Side chains at the interface of a minibinder and a Streptomyces plasmid stabilization protein

A tryptophan on a strand was the only aromatic residue of the binding site on the target, a plasmid stabilization system protein from Streptomyces. The site also took in a helical stretch of leucines and charged residues, and loops rich in glycine.

Target sequence: MSDAWRWEYDPDEAHVVAGLPSHVLGEVERLAHELVDLADLGVDVTDIGKGPQPGVPGGLRRLGIGGDGWLYFLAMPRLRLLVVTRVIPPFEDL

The starting design was an 84-residue minibinder: QVYHGNLDIKFDEDGKGKDPNGLIVIVPFGSLSLELKITAKDGIITITITVIDNNDGGRSEYVFKFKTAKEAEEFLAKLKKKAQ

This is the structural model for those sequences.
């Protein structure tokens, strides 16, 4: 099996990003790719961003996009898989 | 938009390059900022990567240790490739 991390939308692309402007979609996919790249370098991506409880790694986490938008993701190290579950676009793109 | 950080670092032990001790490099990484702190002590090179959330400045720190300059340079080259 590949040792490389991968990412995907959960449940699928349409549920997560339908209707978003193309530049927001581009930023989402760039950030997801960057998270996978960090994971491949050995960074603990279960500890990146904000999670359900302050200072506790794991769980559904979020990172900022565009100043006031958010990308929500879940990292599963056992599967080497990161799933993007929700996107809140920046206010100026609503 | 293509962004290029300068991660072309060679250590002085090979007769060329920068002294790595205390070097801080800012690497733009899409919607993240990476801060690298490089130290060298007793032949061990430590690269500390801090990931910074641009919305609220949240920081997470990850430490990598290398026993040779070559291994550290190879790691930085991989990071440079992924940052592009």
């Amino acid at each position: 099996m590949s040792d490389a991390w991968r990412w995907e939308y959960d449940p699928d692309e349409a549920h997560v990003v339908a209707g978003l402007p193309s530049h927001v979609l581009g930023e989402v996919e760039r950030l997801a790719h960057e998270l996978v790249d960090l994971a491949d370098l050995g960074v603990d991506v279960t500890d990146i961003g904000k999670g359900p409880q302050p200072g506790v790694p794991g769980g559904l986490r979020r990172l900022g996009i565009g100043g006031d938008g958010w990308l929500y993701f879940l990292a599963m190290p056992r599967l080497r898989l990161l799933v993007v579950t929700r996107v809140i676009p920046p206010f100026e793109d609503l | 938009q293509v962004y290029h950080g300068n991660l072309d670092i060679k250590f002085d032990e090979d007769g060329k390059g920068k002294d790595p001790n205390g070097l801080i490099v800012i690497v733009p990484f899409g919607s993240l900022s990476l801060e690298l702190k490089i130290t060298a002590k007793d032949g061990i090179i430590t690269i500390t990567i801090t990931v910074i959330d641009n919305n609220d400045g949240g920081r997470s720190e990850y430490v990598f240790k290398f026993k040779t300059a070559k291994e550290a340079e190879e790691f930085l080259a991989k990071l440079k490739k992924k940052a592009q």

All structures and changes in binding came from computation, and none was checked by experiment. Each mutant was made from the best design so far and compared with it, and only improvements were carried forward. Mutations always refer to the binder.

1. Asn55→Tyr changed a loop residue that lay against target Gly64 and Gly67 and hydrogen-bonded to the backbone of Gly67 and Gly69. The resulting complex was predicted to be about as tight as with the starting design, which stayed in place. Tyrosine lay along target Gly64 through Gly67 and bonded to Glu27, perhaps making up for the lost backbone bonds.

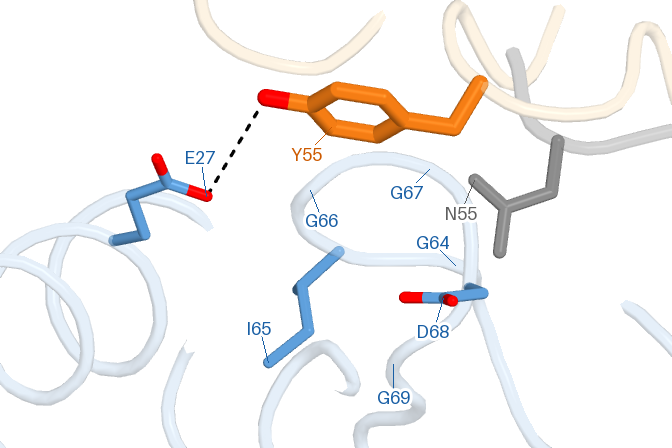
Asn55→Tyr near target Glu27 and Gly64 through Gly69, with the old side chain gray, the new one orange and target residues blue. Only one of the repeated predictions is pictured each time, with dashes for its possible hydrogen bonds; a bond that most other predictions lack is treated as absent in the text.

2. Ser31→Leu and Gly58→Asp came together. The loop serine had touched target Leu31, while the glycine, on strand 5, had no lasting contact. In the calculations, the pair appeared to boost binding greatly, and both were kept. The leucine met target Glu27 and Leu31 and made a backbone hydrogen bond to Glu34, while the aspartate formed a salt bridge with target Lys50. Either added packing or charge pairing could have contributed.

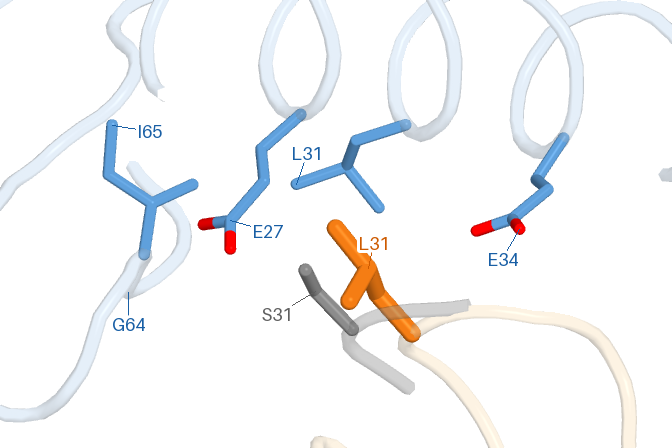
Ser31→Leu with target Glu27, Leu31 and Glu34.

3. Phe29→Tyr added a hydroxyl to a strand 2 ring that rested on target Glu34, Asp37 and Leu38. In this binder, the mutation was predicted to reduce binding sharply, and it was dropped. Tyrosine kept the other two contacts but lost Asp37. The hydroxyl may have been hard to accommodate against the helix, shifting the ring.

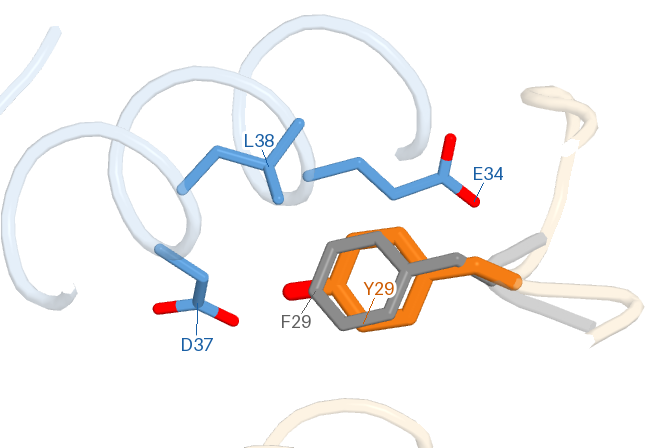
Phe29→Tyr beside target Glu34, Asp37 and Leu38.

4. Asp53→Ile replaced a strand 4 residue that touched target Leu63 and hydrogen-bonded to the backbone of Gly64. This mutation greatly weakened predicted affinity for the target, so aspartate stayed. The mutant could not be placed reliably on the target. Isoleucine's side chain cannot form hydrogen bonds, so losing the link to Gly64 was a plausible cause.

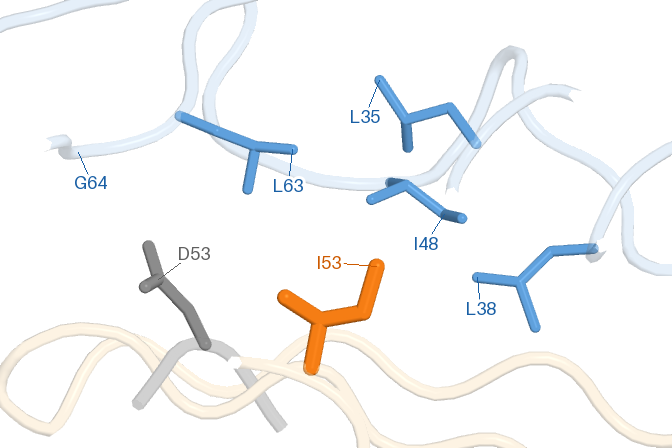
Asp53→Ile laid onto the earlier design's pose, near target Ile48, Leu63 and Gly64.

5. Leu34→Tyr and Lys82→Arg altered strand 3 and the binder's helix. The leucine had contacted target Leu38; the lysine had lain against target Asp37 and Leu41, with salt bridges to Asp37 and Asp40. Set against the best design so far, this mutant was a far weaker predicted binder and was discarded. Its position on the target was uncertain. Arginine preserved the charge, which made crowding by tyrosine a reasonable suspicion, but neither mutation was tested alone.

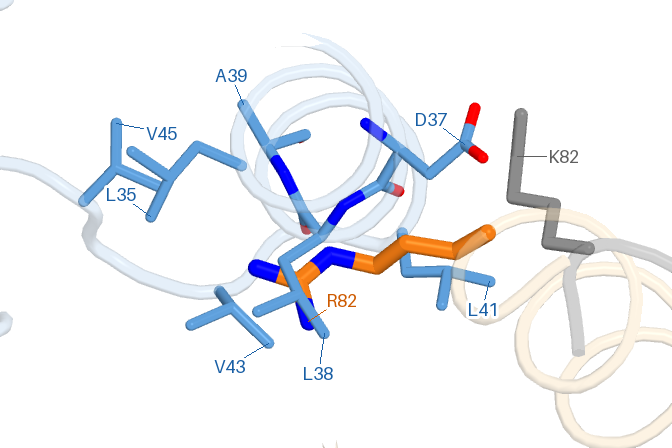
Lys82→Arg laid onto the earlier design's pose, near target Asp37, Leu38 and Leu41.

6. Asn55→Thr replaced the asparagine that now touched target Gly64 and Gly67 and bonded to the Gly67 backbone. Following this mutation, computed binding was enhanced, and threonine was carried forward. It touched only Gly64, but binder Val51 gained packing against target Ile48, and binder Asp58 against target Lys50. A compact, branched residue may have helped the neighboring strands settle.

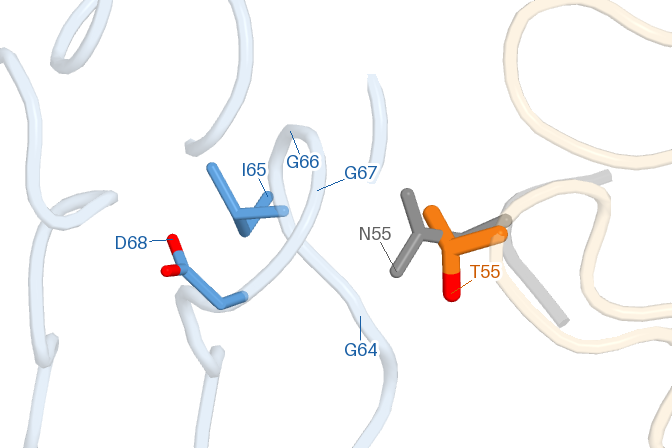
Asn55→Thr alongside target Gly64 through Asp68.

7. Leu31→Ser restored the original residue where leucine now contacted target Glu27, Arg30 and Leu31, with a backbone bond to Glu34. The modelled complex was far looser than with the best design so far, so leucine remained. Serine kept only the backbone bond, and the packing just gained by binder Val51 and Asp58 disappeared. This reversal isolated position 31 and suggested that its nonpolar bulk helped seat the wider interface.

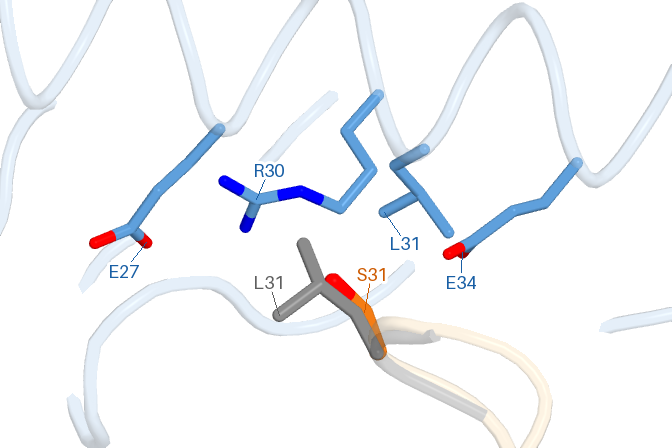
Leu31→Ser facing target Glu27, Arg30, Leu31 and Glu34.

8. Tyr62→His exchanged a strand 5 ring that lay on target Val43 and Asp44. By the prediction, it appeared to boost binding, and it was adopted. Histidine kept both contacts. Binder Ser60 traded its hydrogen bond to the backbone of target Asp47 for packing, and binder Asp58 lost its packing against target Lys50. These shifts did not clearly explain the gain.

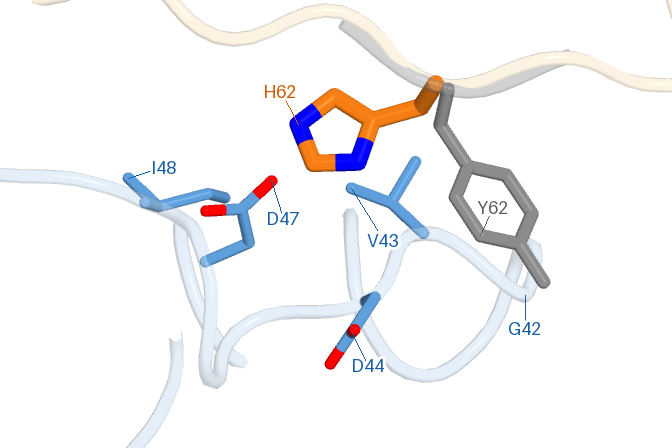
Tyr62→His near target Val43, Asp44 and Asp47.

9. Leu32→Lys and Leu79→Asn replaced a strand 3 leucine touching target Leu31 and a helix leucine touching target Leu41. In this binder, the pair severely reduced predicted binding and was rejected. No dependable model of the complex emerged. Burying charged or polar groups against leucines costs them their contact with water, a likely penalty here, although the two effects could not be separated.

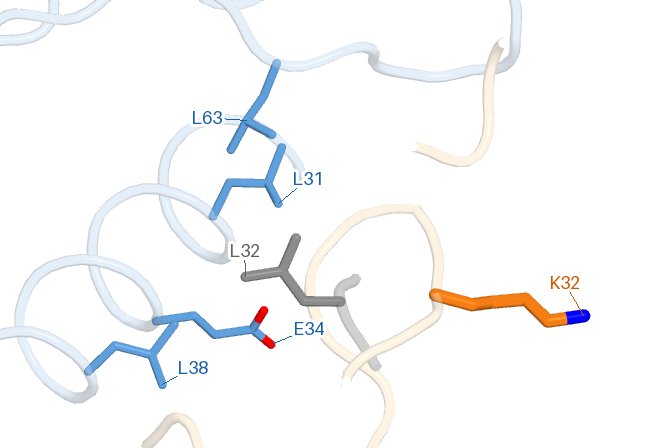
Leu32→Lys among target Leu31, Glu34, Leu38 and Leu63.

10. Thr55→Leu enlarged the loop residue whose only partner was target Gly64. The mutation weakened computed affinity for the target, and threonine was retained. Leucine reached target Ile65 and Gly66 as well as Gly64. As with tyrosine earlier, covering more of this stretch brought no benefit, possibly because the shape of the binder's loop mattered more.

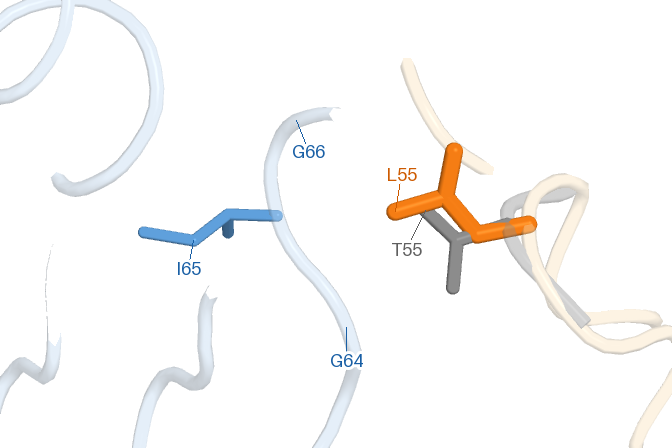
Thr55→Leu beside target Gly64, Ile65 and Gly66.

11. Leu79→Val shortened a helix side chain that rested on target Leu41. Set against the best design so far, the mutant was predicted to be an equivalent binder and was not kept. Valine still reached Leu41, although binder Phe75 no longer did. This patch seemed to tolerate a smaller nonpolar residue.

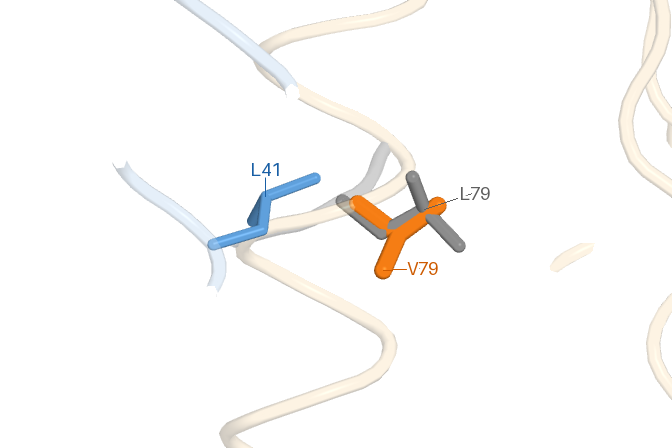
Leu79→Val next to target Leu41.

12. Phe29→Tyr was tried again, now in a binder carrying Thr55 and His62, where phenylalanine still contacted target Glu34, Asp37 and Leu38. Following the mutation, predicted binding was reduced, and phenylalanine stayed. The penalty was milder than before, but the Asp37 contact again vanished, supporting the idea that the hydroxyl fitted poorly.

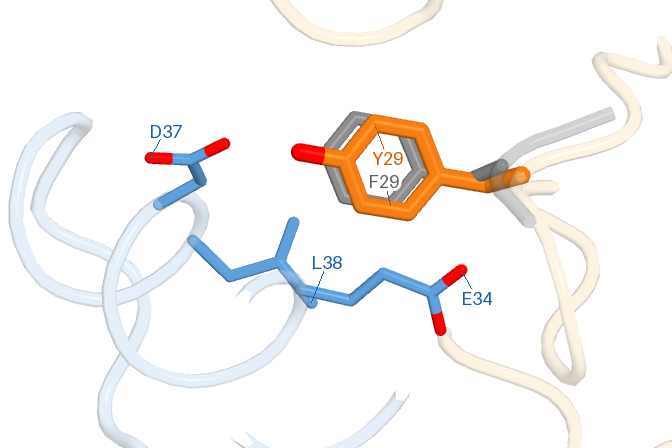
Phe29→Tyr in the later design, with target Glu34, Asp37 and Leu38.

13. Glu71→Ala removed a charge from a helix position with no persistent target contact. The complex bearing alanine was expected to be about as tight as with the best design so far, which was left unchanged. Alanine made no lasting contact either, so the position probably lay outside the interface.

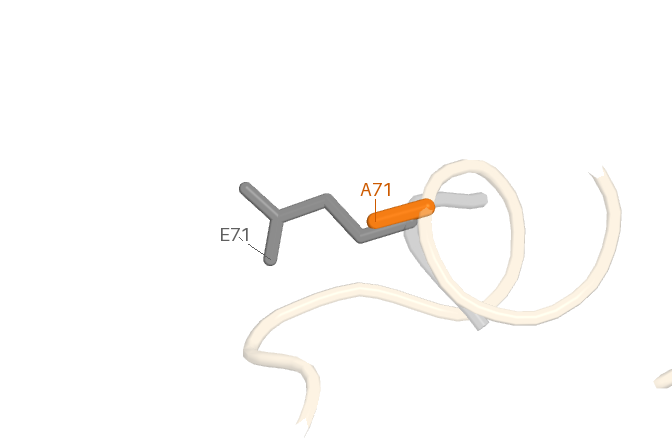
Glu71→Ala, with no target residue close enough to be drawn.

14. Leu31→Met put an unbranched chain where leucine met target Glu27, Arg30 and Leu31 and made a backbone bond to Glu34. In the calculations, it appeared neutral for binding, and leucine was kept. Methionine reproduced all these contacts, suggesting that either medium-sized nonpolar chain could cover the target's leucine and the hydrocarbon parts of its charged neighbors.

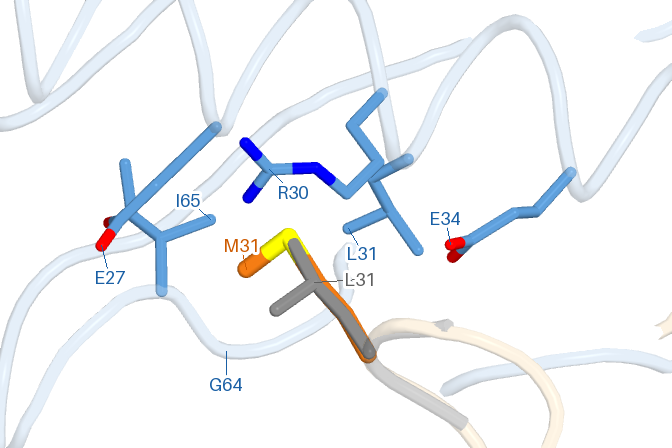
Leu31→Met against target Glu27, Arg30, Leu31 and Glu34.

15. Asp53→Asn removed the charge from the residue touching target Leu63 and bonding to the Gly64 backbone. In this binder, it did not appreciably alter predicted binding, so aspartate remained. Asparagine preserved both interactions. Nearby, binder Asp56 exchanged its salt bridge with target Lys50 for packing and a hydrogen bond at Gly64, binder Thr55 reached target Ile65, and binder Ser60 left target Asp47. Taken with the isoleucine mutant, this suggested that hydrogen bonding mattered more than charge.

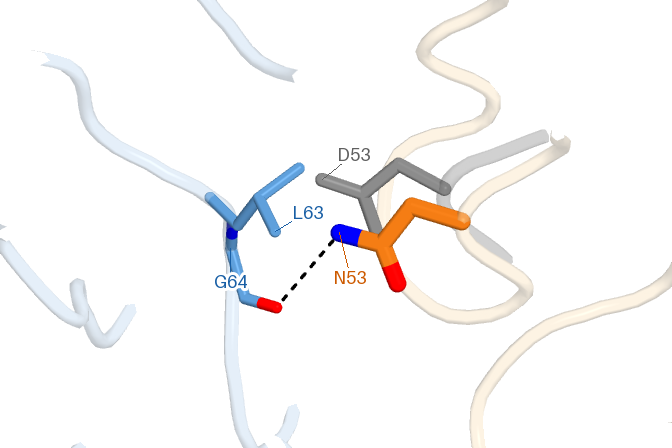
Asp53→Asn beside target Leu63 and Gly64.

16. Leu31→Tyr and Val51→Met enlarged two residues at once. The leucine had covered target Glu27, Arg30 and Leu31, and the strand 4 valine had touched target Leu38 and Ile48. Together they greatly weakened predicted affinity and were set aside. The binder's placement was too uncertain to assign new contacts. Either larger side chain might have crowded the interface.

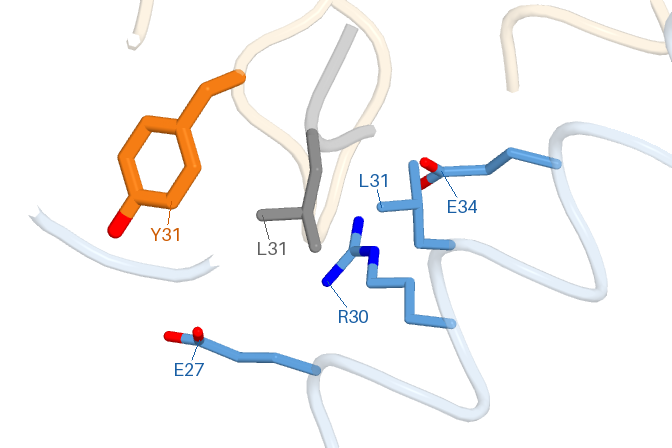
Leu31→Tyr laid onto the earlier design's pose, with target Glu27, Arg30, Leu31 and Glu34.

17. Gly30→His added a side chain to a loop position that only grazed target Arg30 and Glu34. Compared with the best design so far, the mutant was a much weaker predicted binder, and glycine stayed. Histidine lay against Arg30, and binder Leu32 gained a backbone hydrogen bond to target Glu34. These gains did not explain the loss; the loop may have needed a backbone shape that glycine adopts more easily.

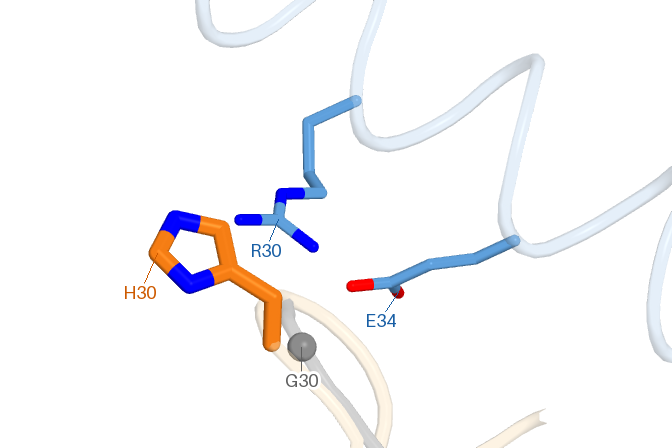
Gly30→His near target Arg30 and Glu34.

The best design overall was mutant 8, which carried Ser31→Leu, Asn55→Thr, Gly58→Asp and Tyr62→His and was predicted to bind far better than the start.

Final sequence: QVYHGNLDIKFDEDGKGKDPNGLIVIVPFGLLSLELKITAKDGIITITITVIDNTDGDRSEHVFKFKTAKEAEEFLAKLKKKAQ

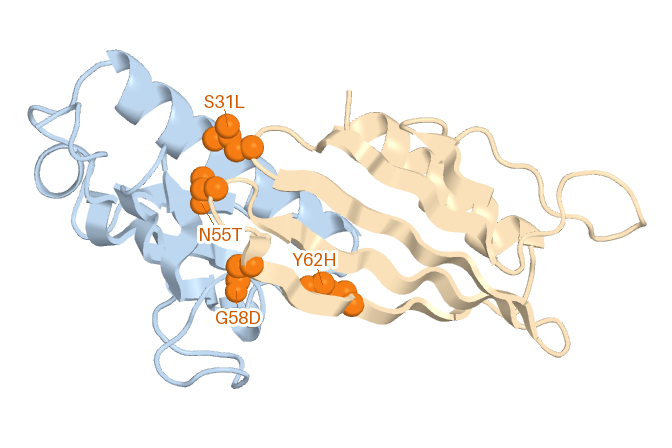
The final complex, with the target pale blue, the binder pale orange and side chains that differ from the start as orange spheres.

Against the target's helical stretch, the predictions favored nonpolar side chains of the appropriate size: phenylalanine at binder position 29 and leucine or methionine at 31, with glycine between them. Binder Leu32, Leu34 and Val51 extended this surface over target Leu31, Leu38 and Ile48, though each was mutated only as part of a pair. Leucine or valine at binder position 79 served to cover target Leu41.

Around that core, the predictions favored a hydrogen-bonding aspartate or asparagine at binder position 53, a compact threonine at 55 and histidine at 62. Binder Asp56 and Asp58 paired with target Lys50, and binder Lys82 with target Asp37 and Asp40, but the worth of these salt bridges was never isolated. The binder residues to avoid were tyrosine at 29, histidine at 30, serine at 31, isoleucine at 53 and leucine at 55. The paired mutations also argued, less directly, against making the nonpolar core bulkier or more polar.